Designing a minibinder for a putative pre-16S rRNA nuclease

A leucine on a loop of the target lies where both helices of the binder can reach it. Beside that loop, the target's own helices present a nonpolar surface bordered by charged side chains. The target is a putative pre-16S rRNA nuclease from the Bacteroidota/Chlorobiota group, and the binder is an 83-residue minibinder. Every structure here, and every binding outcome drawn from it, is computed rather than measured.

Target sequence: MEEKRVLGIDFGTRRIGLALSDPLRILATAHSILENNADMWQKLVGIIRRENVDLAVVGMPLTLKGERGSKAEEVQRFVEVLKQRVSIEVVYWDERFTTMIAERYRLASGIGRKARRTSKHELDAVAAAILLQGFLDRTKNSLSC

Starting binder: LRALLRRLRRLMEIARRGAEHFRNMLMRRNGGRLYPAPGAHDGEDDEDDAALNRIIRMVIMWFIRQYNRLRRYYRRAAYLAAQ

The two are predicted to dock like this:
């Protein structure tokens, strides 16, 4: 039975949401939010090593036509650096649920700062889990085989 | 196979706790209710609060779907273990 985990990454210009699979790759759970600053790479590499990760699934923002937008270039640059820092496989994954959350959260940006900050961080962490779960479900790495 | 059933039970509990966490968040925002009381709105903040509440409800439903999927896996594994 494979014991290595899959890491889901929801890249953002300010924050990066992380989720981990269980060792059986059945369920994705929210792990943490990293600030996208100079310390981020050291923390991310540390998580990858401590949690025995061998595959990263990175969200790729696509338009409705499936075309890559300008944010996609930032994601690609992030993945290029990630591959330089660690020797793991990286797969891009389009997850429409995370796009829908981002759109609805933008509409709610007028909420009081305290409530908005708390809810946003928890929702950002879940977005990474939803992204990763879509990958796990599609690839059928679970008990069905 | 028993080890698998134990792992599935733990994963089901994680999904259940996720649903409970966000349900509690929603209830605290709405004065102990899953939905706002009628007439509790006061303009622009109400619309933003409604949008955030909708997102939280979607997250709750997502956790419930994961729990139900895991329960199906558990039942199949338990059936096979009983053979």
């Amino acid at each position: 039975m494979e014991e290595k985990r899959v890491l889901g990454i929801d890249f953002g210009t300010r924050r990066i949401g992380l989720a981990l699979s269980d060792p059986l790759r059945i369920l994705a759970t929210a792990h943490s939010i990293l600030e996208n600053n100079a310390d981020m790479w050291q923390k991310l590499v540390g998580i990858i090593r401590r949690e025995n990760v061998d595959l990263a699934v990175v969200g790729m923002p696509l338009t409705l036509k499936g075309e890559r937008g300008s944010k996609a270039e930032e994601v690609q640059r992030f993945v290029e650096v990630l591959k330089q820092r660690v020797s793991i496989e990286v797969v891009y994954w389009d997850e429409r649920f995370t796009t829908m959350i981002a759109e609805r959260y933008r509409l709610a940006s007028g909420i009081g700062r305290k409530a908005r900050r708390t809810s946003k961080h928890e929702l950002d962490a879940v977005a990474a889990a939803i992204l990763l779960q879509g990958f796990l479900d599609r690839t059928k790495n679970s008990l069905s085989c | 196979l028993r080890a698998l059933l134990r792992r599935l039970r733990r994963l089901m509990e994680i999904a259940r706790r996720g649903a409970e966490h966000f349900r509690n968040m929603l209830m605290r925002r709405n004065g102990g209710r899953l939905y706002p009381a009628p007439g509790a709105h006061d303009g622009e903040d109400d619309e933003d609060d409604a949008a955030l509440n909708r997102i939280i409800r979607m997250v709750i439903m997502w956790f419930i779907r994961q729990y139900n999927r895991l329960r199906r896996y558990y039942r199949r594994a338990a059936y096979l273990a009983a053979q």

Each mutant is built on and compared with the reference, meaning the best design so far. Target residues are always marked as such; all others belong to the binder.

The first mutant pairs D48→G with F63→Y, both in helix 2. D48 rests against target A108 and I111, and F63 against target V126. Is the pair likely to hurt the interaction?

Prediction: No, it should help greatly. G48 only grazes target A108, and Y63 only grazes target V126, so the contacts do not explain the gain. Removing a charge from nonpolar surroundings may contribute, but neither mutation is tested alone. Both enter the reference.

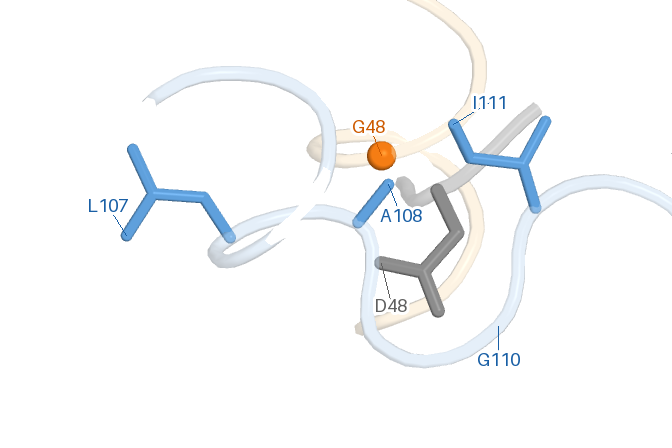
D48→G near target L107, A108 and I111, with the old side chain gray, the new one orange and target residues blue. Dashes in these pictures mark polar contacts in a single prediction; the text goes by what most predictions agree on, which may be fewer bonds.

L11, in helix 1, sits against target loop residues D22, I26 and L27, while Q66, in helix 2, meets target L27 and Q133. Does L11→Y with Q66→S gain or lose affinity?

Prediction: It is expected to lose a great deal. No reliable bound arrangement emerges. Tyrosine may crowd the loop, or serine may be too short to replace glutamine.

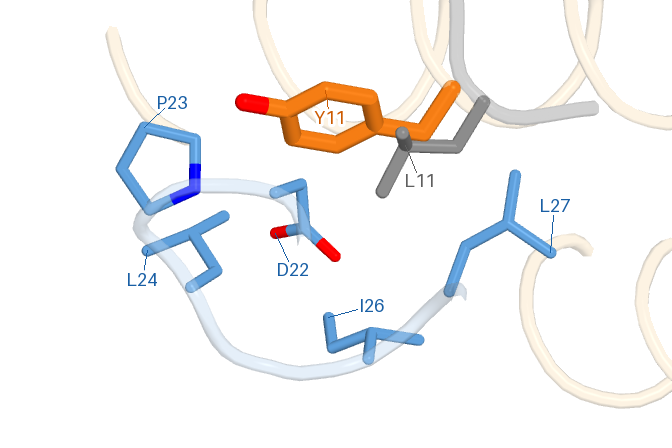
L11→Y beside target D22, I26 and L27.

M25, in helix 1, touches target S119 and E122. Is M25→Y a help, a hindrance or neither?

Prediction: A hindrance. Tyrosine keeps both contacts and adds a hydrogen bond to the backbone of target S119. The contacts offer no clear cause, though a rigid ring may fit less comfortably than flexible methionine.

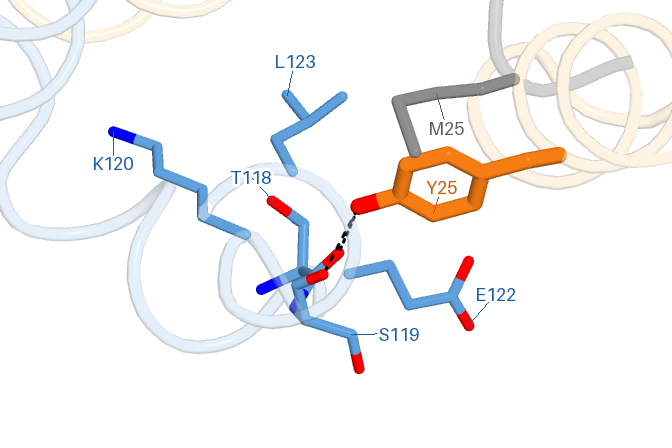
M25→Y beside target S119 and E122.

L52, in helix 2, leans on target Y105. For binding, is L52→F an upgrade or a downgrade?

Prediction: Neither; a sideways move. Phenylalanine lies against target S119 and L123 instead, apparently trading one patch for another of similar value. The reference keeps leucine.

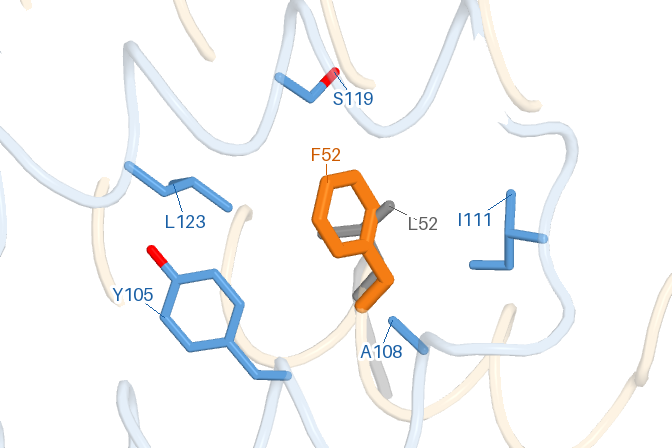
L52→F among target Y105, S119 and L123.

F22, in helix 1, covers target E122, L123 and V126, while R54, in helix 2, sits near the like charge of target R104. True or false: F22→K with R54→E changes binding very little?

Prediction: False; modelled binding deteriorates sharply. The binder cannot be placed with confidence. Glutamate ought to suit a neighboring arginine, so the likelier culprit is lysine, which brings a charge to a largely nonpolar patch.

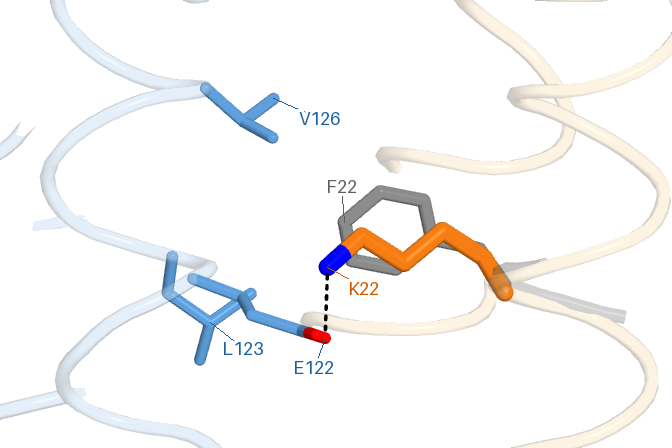
F22→K facing target E122, L123 and V126.

L4, early in helix 1, touches target L143, and V59, in helix 2, touches target V126. Could L4→I with V59→A weaken the interaction?

Prediction: Yes, it likely weakens it severely. There is no dependable complex to inspect. Alanine may leave a gap over target V126, and branched isoleucine may suit the helix less well, but their effects cannot be separated.

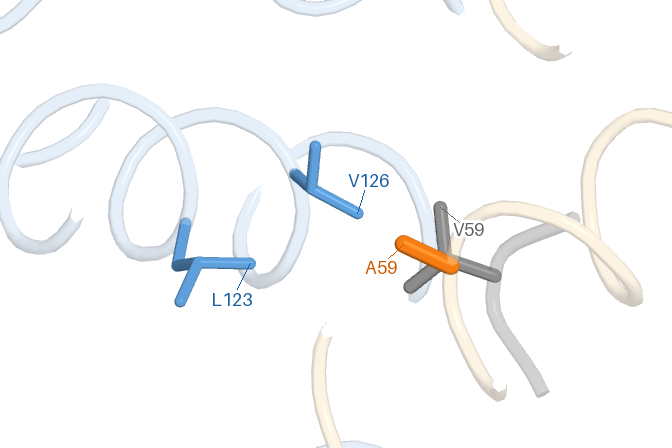
V59→A near target L123 and V126.

R7, in helix 1, lies against target L24, and Q66 against target L27 and Q133. Is R7→L with Q66→R likely to hurt the interaction?

Prediction: Yes, it likely does. Both positions keep their partners, L7 also reaches target D22, and R66 forms a salt bridge with target D137. However, R69 loses its hydrogen bond to the backbone of target I26. That loss, or leucine's poor match to an acidic neighbor, may outweigh the bridge.

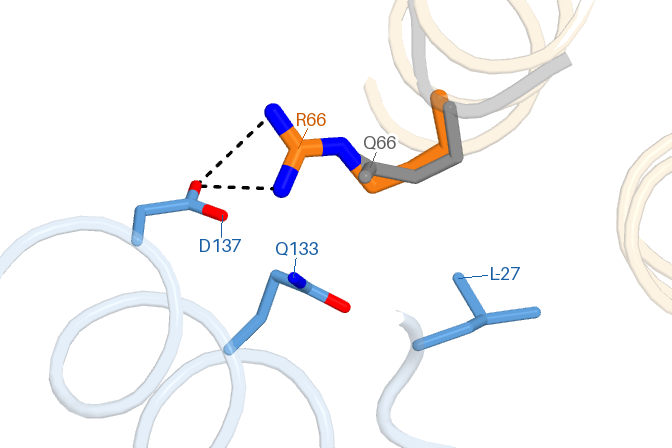
Q66→R with target L27, Q133 and D137.

F22 rests on target E122, L123 and V126, and R69, in helix 2, hydrogen-bonds to the backbone of target I26. Does F22→R with R69→W gain or lose affinity?

Prediction: Computed affinity falls steeply. No trustworthy placement is found. Again a positive charge replaces the ring at position 22, probably a poor match for target L123 and V126, although bulky tryptophan may add trouble of its own.

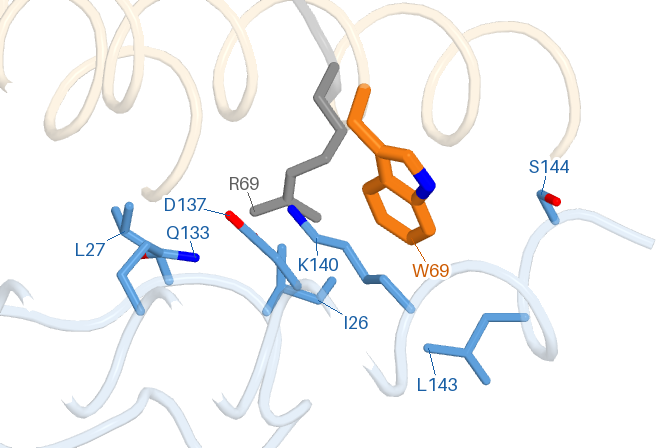
R69→W near target I26, D137 and K140.

R29, in helix 1, has no lasting contact with the target. What is the verdict on R29→M: help, hindrance or neither?

Prediction: A help. Methionine makes no lasting contact either, so the interface gives no direct explanation. The effect could come through the binder's charge or conformation. M29 joins the reference.

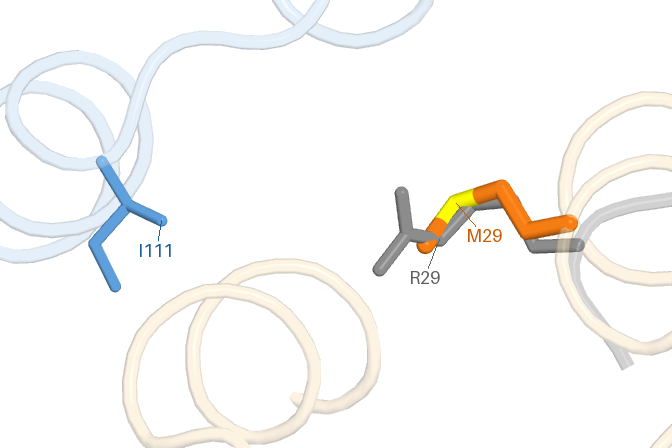
R29→M shown with target I111.

R7 touches target L24, and F22 spans target E122, L123 and V126. Is R7→A with F22→L an upgrade or a downgrade?

Prediction: A large downgrade. A7 merely brushes target L24, and L22 target L123. In helix 2, L52 and I56 gain contact with target L123, and R69 exchanges its backbone bond for a salt bridge with target D137, but L70 and Y73 leave the target loop. The smaller side chains seem unable to keep the binder seated as before.

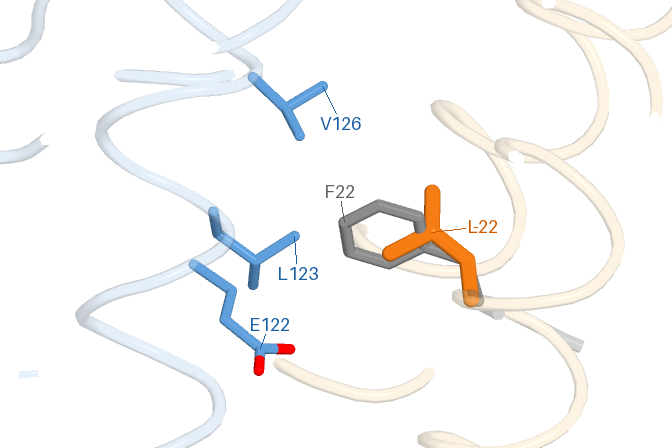
F22→L facing target E122, L123 and V126.

L52 meets target Y105, and R69 bonds to the backbone of target I26. True or false: L52→Y with R69→L makes little difference to binding?

Prediction: False; binding is expected to deteriorate greatly. Y52 contacts target R116 and L123 and hydrogen-bonds to the former's backbone, while L69 only skims target K140. Since phenylalanine is tolerated at 52, ring size alone is an unlikely cause; the added hydroxyl or the lost loop bond may matter more.

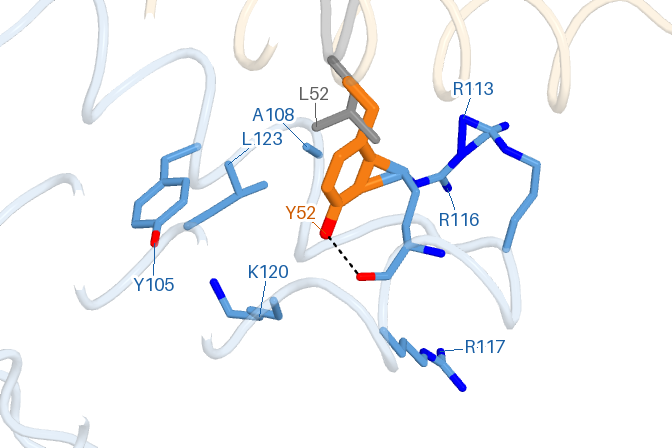
L52→Y among target Y105, R116 and L123.

L11 nestles against target D22, I26 and L27. Could L11→G weaken the interaction?

Prediction: Yes, it likely weakens it a great deal. Glycine scarcely reaches target L27, and neighboring I14 loses that residue too, though L52 picks up target S119. This single mutation suggests that leucine's nonpolar bulk holds helix 1 against the loop. Glycine may also loosen the helix itself.

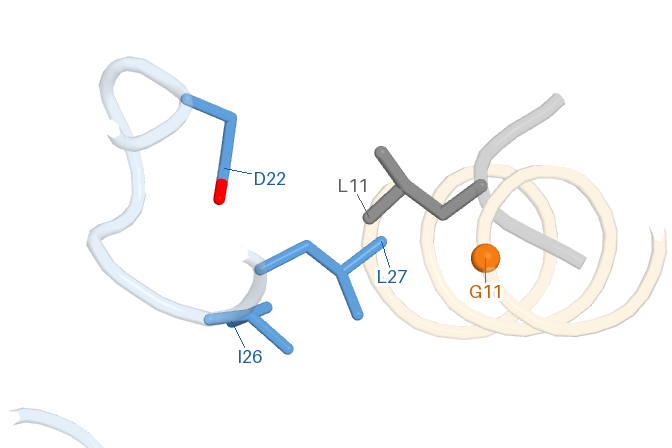
L11→G beside target D22, I26 and L27.

W62, in helix 2, lies across target A129, I130 and Q133. Is W62→T likely to harm the interaction?

Prediction: Yes, and badly. Threonine makes no stable target contact. H21 loses its hydrogen bond to target E122, and R69 and L70 let go of the target loop. New polar links from Q66 and R69 to target D137 do not compensate. The broad indole ring probably helps position the whole interface.

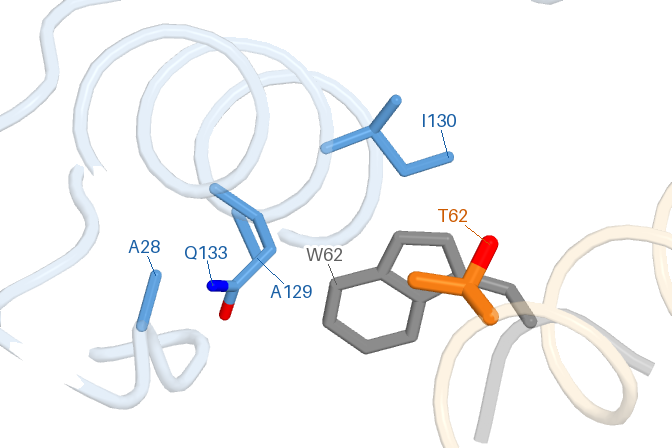
W62→T opposite target A129, I130 and Q133.

R7 contacts target L24, and Y73, late in helix 2, contacts target I26. Does R7→H with Y73→M gain or lose affinity?

Prediction: It should gain affinity. H7 retains target L24 and adds both packing and a hydrogen bond with target D22, while M73 stays on target I26. The new bond is a plausible reason, though methionine may share the credit. Both mutations are carried forward.

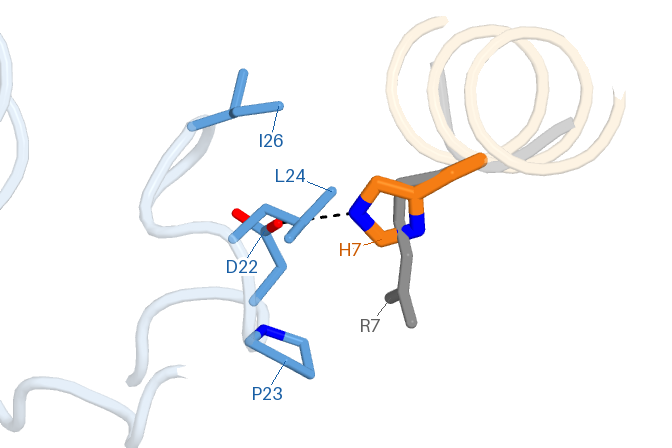
R7→H beside target D22 and L24.

Y63 lightly touches target V126, and Q66 sits against target L27 and Q133. Is Y63→F with Q66→M a help, a hindrance or neither?

Prediction: A major hindrance. F63 has no persistent target contact, and although M66 keeps glutamine's partners, R69 loses its bond to target I26. That bond also disappears in the mutant carrying R66, so glutamine may support the local polar arrangement. Undoing the earlier change at 63 could also contribute.

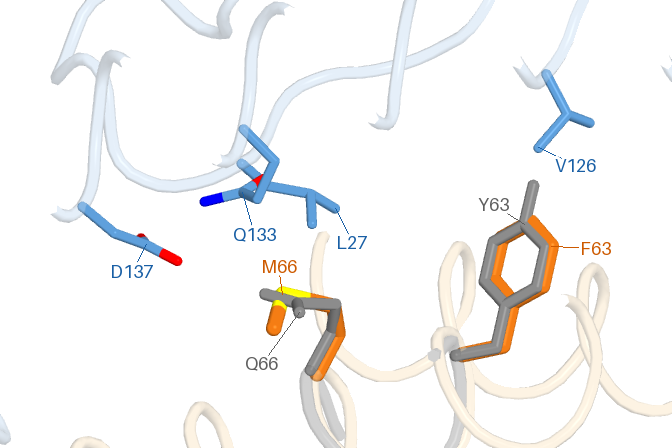
Q66→M and Y63→F with target L27, V126 and Q133.

V59 touches target V126, and R69 holds the backbone of target I26. Is V59→Y with R69→T an upgrade or a downgrade?

Prediction: Neither; it comes out about level. Y59 reaches target M100, L123, V126 and I130 and hydrogen-bonds to the backbone of target L123. L52 gains target L107, and R54 and I55 gain target E103. Meanwhile T69 falls out of contact, and H21, F22 and M25 stop packing against target E122. Gains and losses may cancel, and the reference stands.

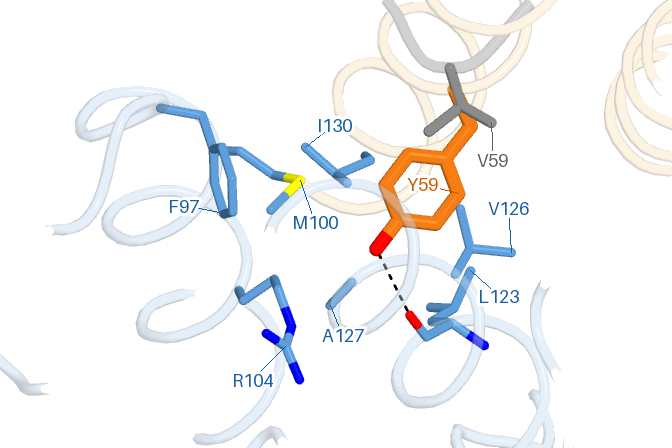
V59→Y among target M100, L123, V126 and I130.

L11 lies against target D22, I26 and L27, while I56, in helix 2, just brushes target L123. True or false: L11→R with I56→F leaves binding nearly unchanged?

Prediction: False; computed binding is far poorer. The complex is too uncertain to read contacts from. Charged arginine probably suits the loop's nonpolar side chains poorly, though crowding by F56 cannot be excluded.

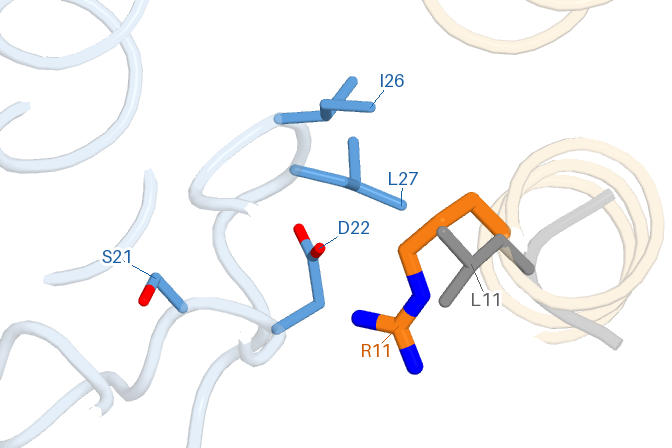
L11→R beside target D22, I26 and L27.

L70, in helix 2, rests on target L27. Could L70→Y weaken the interaction?

Prediction: Yes, it likely weakens it substantially. Tyrosine adds target I26 and a hydrogen bond to target Q133, and distant M29, D45 and D49 gain contacts around target G112 and K114. Yet L11 loses target D22, I55 loses target R104, and M58 loses target M100. The larger ring may lever the binder out of position.

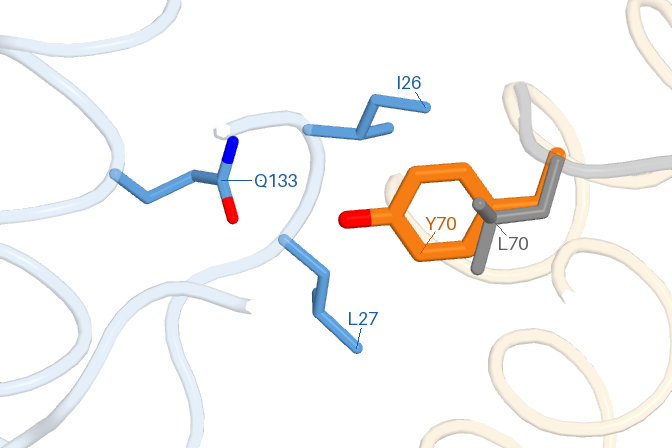
L70→Y with target I26, L27 and Q133.

I55, in helix 2, contacts target R104 and L123. Is I55→L likely to hurt the interaction?

Prediction: No, it probably stays about the same. Leucine keeps both partners and also reaches target M100 and E103. These similarly sized nonpolar side chains appear interchangeable here, and I55 stays.

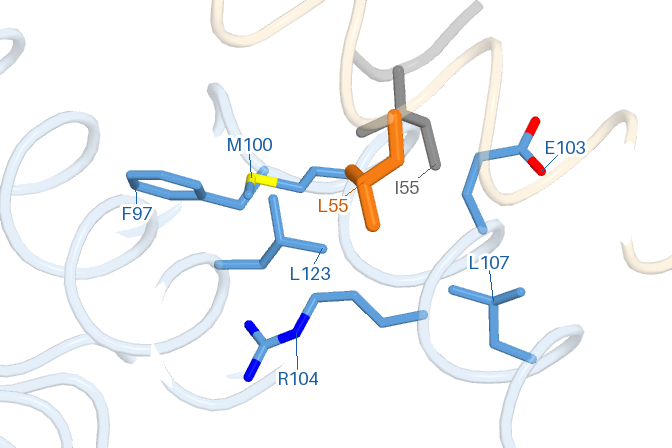
I55→L among target M100, E103, R104 and L123.

The best design overall carries R7→H, R29→M, D48→G, F63→Y and Y73→M. Its interface is modelled with confidence, and its predicted binding is far better than that of the starting binder.

Final binder: LRALLRHLRRLMEIARRGAEHFRNMLMRMNGGRLYPAPGAHDGEDDEGDAALNRIIRMVIMWYIRQYNRLRRMYRRAAYLAAQ

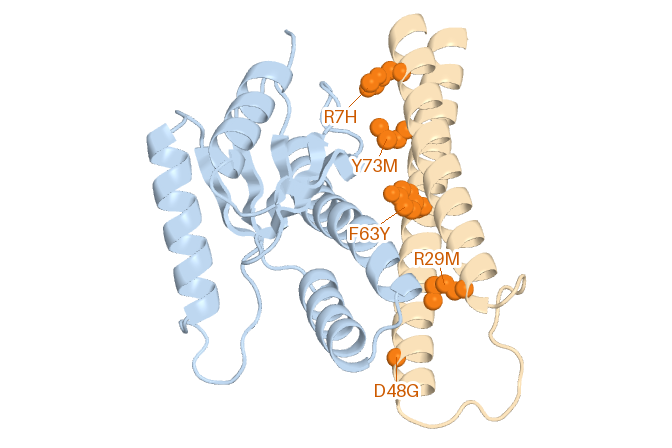
The whole final complex, with the target pale blue, the binder pale orange and side chains that differ from the start as orange spheres.

At the target loop, the predictions favor leucines at binder positions 11 and 70, flanking target L27 together with I14. They also favor H7, bonded to target D22, in combination with M73 on target I26. Q66 and R69 are worth retaining, although they are only ever changed alongside other positions.

Along the target helices, the predictions favor tryptophan at 62 over target A129, I130 and Q133, and methionine over tyrosine at 25. Paired mutations point to phenylalanine at 22 and something larger than alanine at 59, both covering target V126. Positions 52 and 55 tolerate the nonpolar swaps tried. M29 and the pairing of G48 with Y63 are preferred despite little direct contact.

The changes to avoid, on these predictions, are shrinking 11 or 62, placing positive charge at 11 or 22, and forcing tyrosine into 70. An extra hydrogen bond or salt bridge is seldom favored when it costs packing elsewhere.